Fitting a nanobody to a bacterial sugar epimerase

A glutamine on a loop of the target, a bacterial protein of the dTDP-4-dehydrorhamnose 3,5-epimerase family, meets residue after residue of our starting nanobody's CDR3. Nearby, CDR1 rests on a pair of prolines, and CDR2 lays an aromatic ring against a mostly nonpolar patch.

Target: MQVQKTSIPGCYQLIPLHFTDNRGSFIKTFHQQEFAQNGLETNFVESYYSISNQRVLRGLHFQVPPWDNIKLIYCLQGKVMDVVVDLRTGSPTYGKYEIFQLDSEKPGIIYIPSGVAHGFYVETGTAIMVYMSTRVHSPQHDAGIHWKSLTIPWSDPNPIISKRDQQLPLFDHISSPFRFSDTIDHN

Starting nanobody: EVQLVESGGGLVQAGDSLRLSCTASGRTEFIGITAWFRQAPGKEREFVSVIRHFAKTTDYADSVRGRFSISADSAKNTVYLQMNSLKPEDTAVYYCAVTSAVNIEDVEGESEYDHWGQGTQVTVSS

Predicted complex (target, then binder):
Amino acid sequence: MQVQKTSIPGCYQLIPLHFTDNRGSFIKTFHQQEFAQNGLETNFVESYYSISNQRVLRGLHFQVPPWDNIKLIYCLQGKVMDVVVDLRTGSPTYGKYEIFQLDSEKPGIIYIPSGVAHGFYVETGTAIMVYMSTRVHSPQHDAGIHWKSLTIPWSDPNPIISKRDQQLPLFDHISSPFRFSDTIDHN
Amino acid sequence: EVQLVESGGGLVQAGDSLRLSCTASGRTEFIGITAWFRQAPGKEREFVSVIRHFAKTTDYADSVRGRFSISADSAKNTVYLQMNSLKPEDTAVYYCAVTSAVNIEDVEGESEYDHWGQGTQVTVSS
């Protein structure tokens, strides 16, 4: 497994082990020992997936303390513009975003630390996004910022968005509960 | 664990103003919502005002809307209740309460709040 740094400290792009033979492919998305050897969290306690139509935008979501979580995400089917936003006060990238192009034909995983918001836009067809999390879902601690935050260059000016996500506050109007730790990413 | 201390209560005349303070200590990063409640002698505790820290939104009971104002100073871990145009019916012990939640369906429900202060007395004479 390769671990690639992103511009956001503690947020990584993981390239999984990939085995191919005459029957197809086998991709190992989580392996406890490989994660531990790379200094990554291993205590993932919940997994789920979403199925989203073309032009759907979901996000930008996170859970607040004490229910904050680390997530693994990957695109099992389809192609998405995936976005993360650093909400950690004191981070060198506080209020910055990074964009990933996730494609089911190119296995890649985004490792998202606590205090980093996540969302995506479905570019083509139906997308299946798979999640693993270090915390179970808590509806009372589930929060987000509006998709129009930070002038993120979404490719669609009128995406399909849930009523809940339409009502999320803009980044400039929130008070973040997250603080950055200087020990997260020294390499 | 969060600890809350209210202050700023006292005896005032009708029409006067007071500012109550609720200062939090301990794991203050676990405070999502802060509310004020009050209890008059012989009555049940009732909702006064709420602030949702993440979204920076506020709400009030109808009996105090337009007279009371809730605000926060996150640097001091303190929530204020500015009480203007006080009336004798505002006489009560005022409590602050907090929850780690950011989404609760009934902000007026006492059971939604995990931690409570000991209260501060406000007495408004006619």

Every structure and binding effect here comes from computation, not experiment. Numbering runs sequentially along each chain rather than following an antibody scheme. Each round edits the working design, the best so far, and its swaps carry forward only if they improve on it.

Round 1. F30Y and F54V alter two binder rings. Phe30 rests on the target's Pro65 and Pro66, while Phe54 lies against its Phe62, Ala143, Gly144, Ile174 and Pro177. After these swaps, the binder is predicted to bind far more loosely. No reliable pose emerges. Valine may be too small for the patch, though Tyr30 could share the blame.

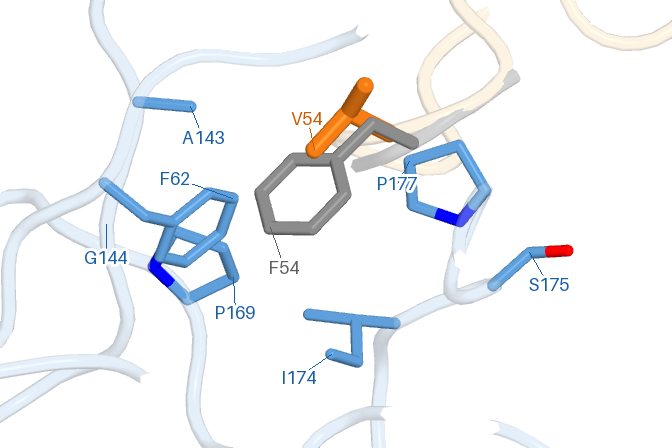
F54V, overlaid on the earlier pose near the target's Phe62 and Ile174, with the old side chain gray, the new one orange and target residues blue. These views use one predicted model apiece and draw its polar contacts as dashes; the text goes by what most predictions agree on, which may be fewer bonds.

Round 2. F54Y adds a hydroxyl to that ring, and V102A trims a valine touching the target's Val64 and His141. Predicted binding is flat. Tyr54 hydrogen-bonds to the target's Gly144 backbone and reaches Pro169, but Ala102 loses His141, and the binder's Asn103 loosens its hold. A gain and a loss may be cancelling.

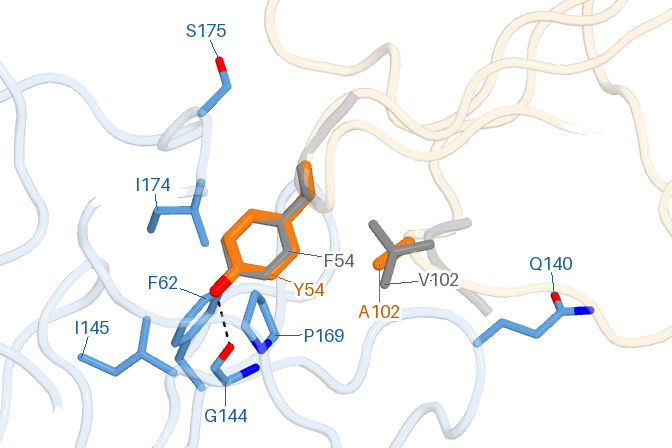
F54Y and V102A with the target's Phe62, Gln140 and Gly144.

Round 3. S100T enlarges a serine hydrogen-bonded to the target's His141. N103Q lengthens an asparagine that leans on its Gln140 and bonds to the backbone of Pro139, Gln140 and Asp142. My prediction is that the pair weakens binding. Thr100 keeps His141 and adds Pro66, while Gln103 loses Pro139. The longer amide may fit this loop poorly.

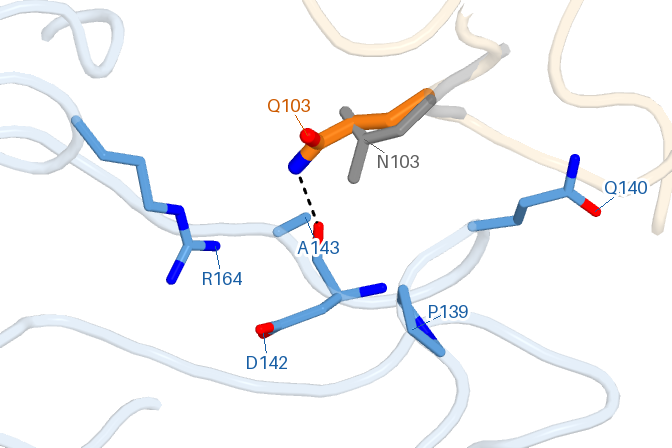
N103Q beside the target's Pro139, Gln140 and Asp142.

Round 4. V102I enlarges the valine on the target's Val64 and His141, and I104T replaces an isoleucine that only grazes Gln140. Afterward, the binder is expected to bind more loosely. Ile102 trades His141 for Ala143, and the binder's Glu112 loses its hydrogen bond to Gln140. Extra bulk at 102 may nudge CDR3 out of place.

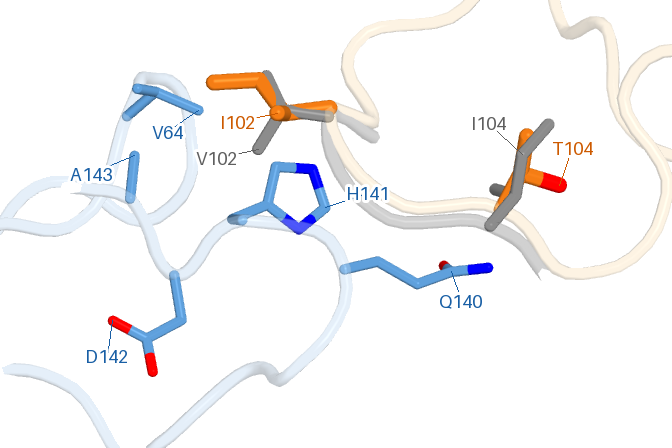
V102I and I104T with the target's Val64, Gln140, His141 and Ala143.

Round 5. F30L replaces the ring on the target's prolines, and N103S shortens the asparagine bonded to the Gln140 loop. Predicted binding holds level. Leu30 still covers both prolines, so an aromatic ring seems optional. Ser103 gives up the hydrogen bonds, and the contacts don't explain why the pair costs so little.

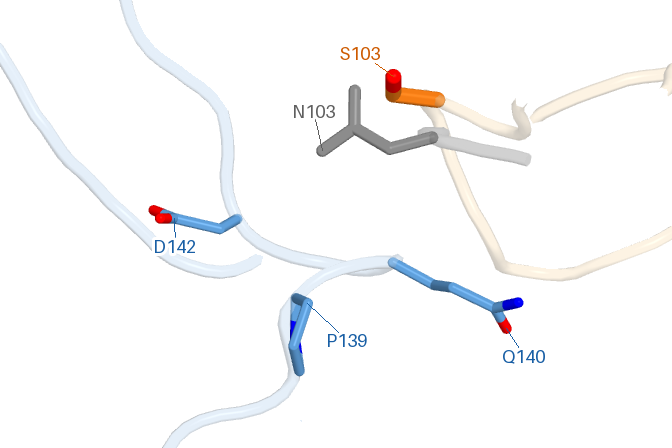
N103S next to the target's Pro139, Gln140 and Asp142.

Round 6. G32Q adds a side chain where glycine has no steady contact, and A55V enlarges an alanine that brushes the target's His173. I expect these swaps to strengthen binding, and both enter the working design. Gln32 meets the target's Val64, and Val55 meets Pro169. Covering more nonpolar surface probably outweighs the contacts lost, the binder's Phe54 with Gly144 and its Glu112 with Gln140.

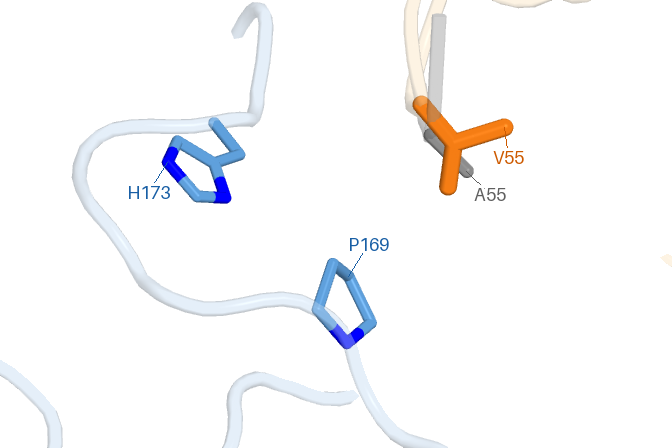
A55V near the target's Pro169 and His173.

Round 7. F54L removes the ring now touching the target's Phe62, Ala143, Pro169 and Ile174. E112N changes a glutamate that only skims Gln140. With both, the binder is predicted to bind more loosely. Leu54 keeps just Ile174 and a backbone bond to Ser175, and Asn112 has no steady partner. Leucine probably cannot span the patch as a flat ring does.

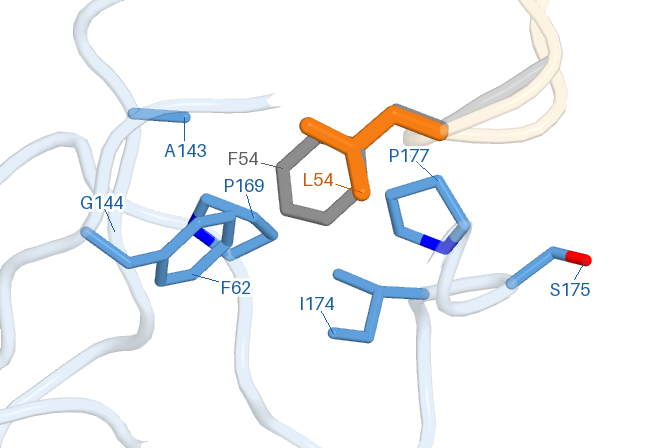
F54L amid the target's Phe62, Ala143, Pro169 and Ile174.

Round 8. S100Y replaces the serine bonded to the target's His141, and A101E puts an acid in place of the alanine against Gln140. Predicted binding falls sharply. Tyr100 reaches Pro66 but loses the His141 bond, while Glu101 stays on Gln140. The ring may be too bulky, and the charge may sit badly near the target's Asp142.

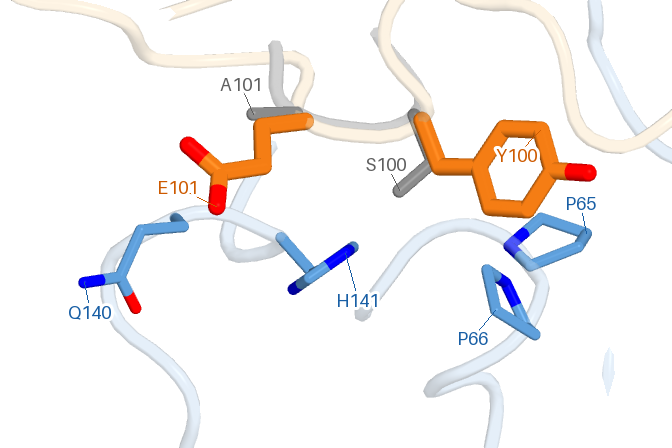
S100Y and A101E with the target's Pro66, Gln140 and His141.

Round 9. R27I changes an arginine with no steady target contact, and I104E changes the isoleucine grazing Gln140. I expect them to weaken binding greatly. Neither gains a partner, and the binder's Val102 slips off the target's His141. The contacts explain little of so large a drop; loop shape or the more negative charge may matter.

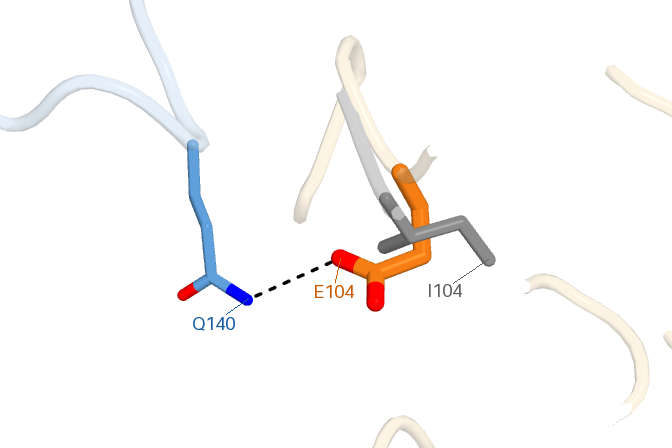
I104E near the target's Gln140.

Round 10. N103L makes the loop-bonding asparagine nonpolar, while I104N makes its neighbor, at the fringe of the target's Gln140, polar. After this exchange, the binder is expected to bind much more loosely. Leu103 holds Gln140 but loses the bonds to Pro139 and Asp142, and Asn104 has no steady contact. Leucine may cover backbone polar groups that it cannot satisfy.

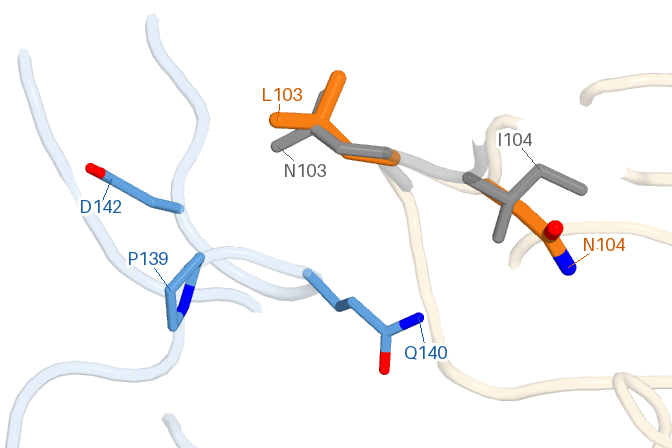
N103L and I104N along the target's Pro139, Gln140 and Asp142.

Round 11. A101Q lengthens the alanine against the target's Gln140, and E112N again replaces the glutamate skimming it. Predicted binding stays put. Gln101 keeps the contact, Asn112 has none, and the binder's Ser100 adds a backbone bond to His141. Position 101 seems to have room for a neutral side chain, and Glu112 looks dispensable, pointing to Leu54 as the problem in round 7.

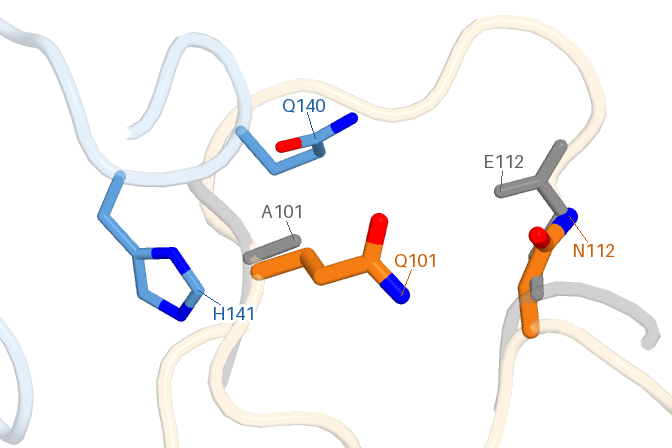
A101Q and E112N with the target's Gln140 and His141.

Round 12. K56R replaces a lysine lying along the target's His173, Ile174 and Ser175, and V102M lengthens the valine on Val64 and His141. I expect weaker binding. Arg56 bonds to the Ile174 backbone, but the binder's Phe54 loses Ala143. Met102, like isoleucine earlier, trades His141 for Ala143, again suggesting limited room.

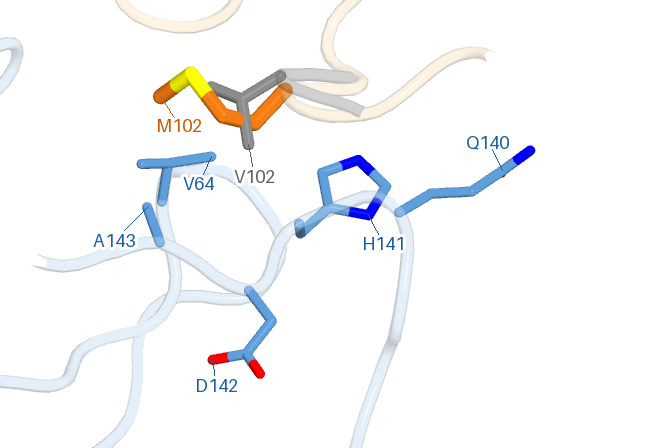
V102M among the target's Val64, His141 and Ala143.

Round 13. E29I replaces a glutamate that brushes the target's Pro65 and Pro177, and F54Y revisits the ring on the nonpolar patch, this time with Val102 intact. The binder is now predicted to bind tighter, and both swaps join the working design. Tyr54 keeps the ring's contacts, adds Pro177 and hydrogen-bonds to the Gly144 backbone. That hydroxyl is a plausible cause, though Ile29, which has no steady contact, could help by removing a charge.

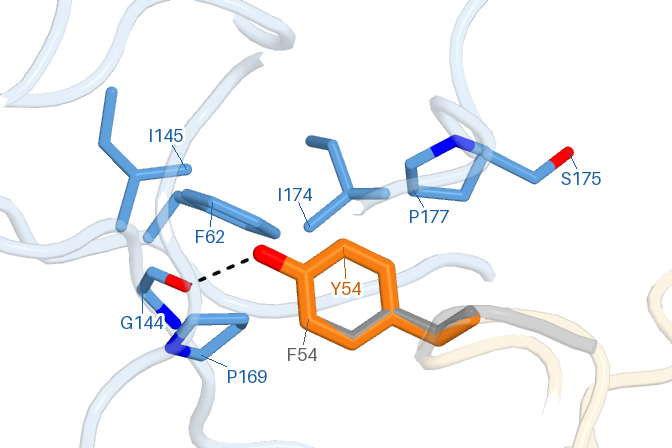
F54Y with the target's Phe62, Gly144, Pro169 and Pro177.

Round 14. F30Y adds a hydroxyl to the ring on the target's prolines, and A101D sets an acid where alanine meets Gln140. Predicted binding drops steeply. Both residues keep their partners, so contacts alone don't explain it. An acid at 101 may again be unwelcome, or the hydroxyl may lack a polar partner.

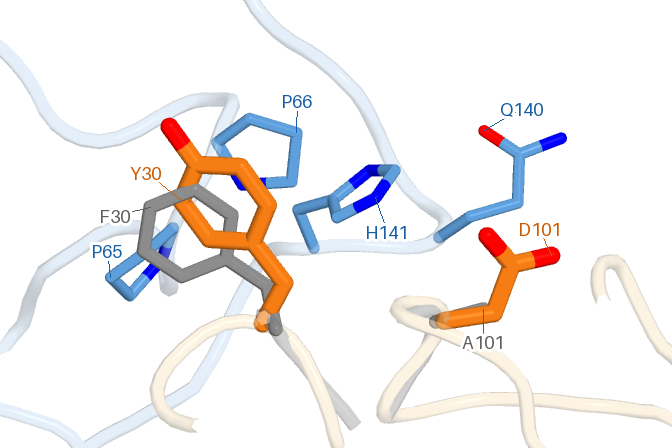
F30Y and A101D with the target's Pro65, Pro66 and Gln140.

Round 15. A101I puts a branched side chain where alanine touches the target's Gln140, and N103D turns the loop-bonding amide into an acid. My prediction is that binding weakens drastically. The complex has no dependable pose. Aspartate cannot donate side-chain hydrogen bonds and may repel the target's Asp142, while isoleucine could crowd the loop.

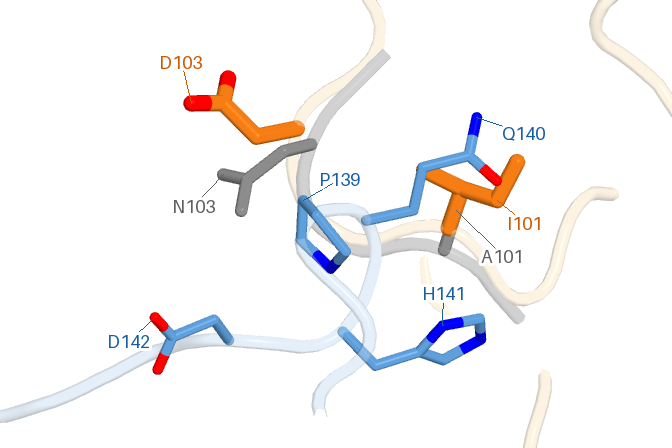
N103D and A101I, overlaid on the earlier pose by the target's Pro139, Gln140 and Asp142.

Round 16. F30Y again alters the ring on the prolines, and Y54L removes the tyrosine spanning the target's patch from Phe62 to Pro177. After these swaps, the binder is expected to bind far more loosely. Tyr30 keeps both prolines, but Leu54 retains only the backbone bond to Ser175. Vacating the patch probably accounts for much of the loss.

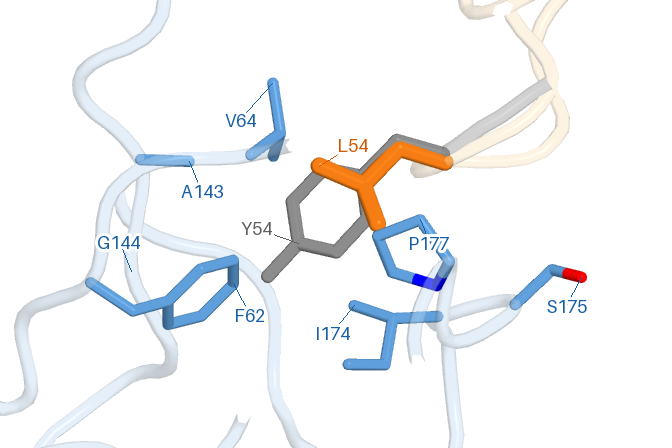
Y54L with the target's Phe62, Gly144, Ile174 and Ser175.

The best design comes from round 13 and carries E29I, G32Q, F54Y and A55V. Its interface is confidently modelled, and it is predicted to bind far better than the start.

Final nanobody: EVQLVESGGGLVQAGDSLRLSCTASGRTIFIQITAWFRQAPGKEREFVSVIRHYVKTTDYADSVRGRFSISADSAKNTVYLQMNSLKPEDTAVYYCAVTSAVNIEDVEGESEYDHWGQGTQVTVSS

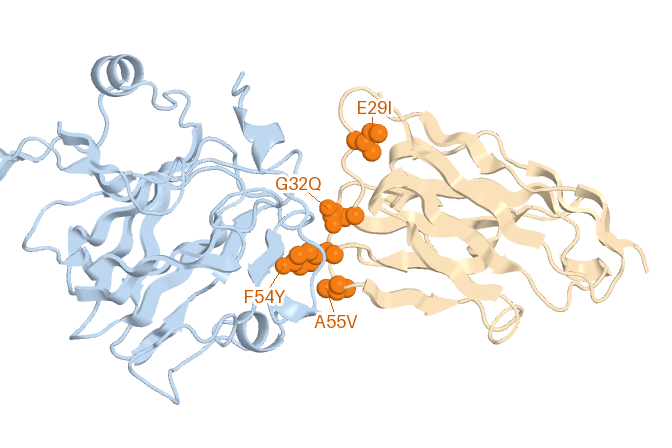
The final complex, with the target pale blue, the binder pale orange and the changed side chains as orange spheres.

So what does this target want? The predictions favor an aromatic ring at binder position 54, especially a tyrosine that covers the Phe62 and Ile174 patch and bonds to Gly144. Beside it, Val55 covers the target's Pro169, and Lys56 lies along Ile174 and Ser175. At binder position 30, phenylalanine or leucine suits the proline pair.

Against the target's Gln140 loop, they favor a compact, uncharged CDR3: serine at 100 to bond with His141, alanine or glutamine at 101, valine at 102, and asparagine at 103 to bond with the backbone, though serine appears tolerated there.

They disfavor aliphatic residues at 54, tyrosine at 30 or 100, anything larger than valine at 102, glutamine or leucine at 103, acids at 101 or 103, and polar replacements for Ile104. Every swap came with a partner, so each of these preferences is an inference.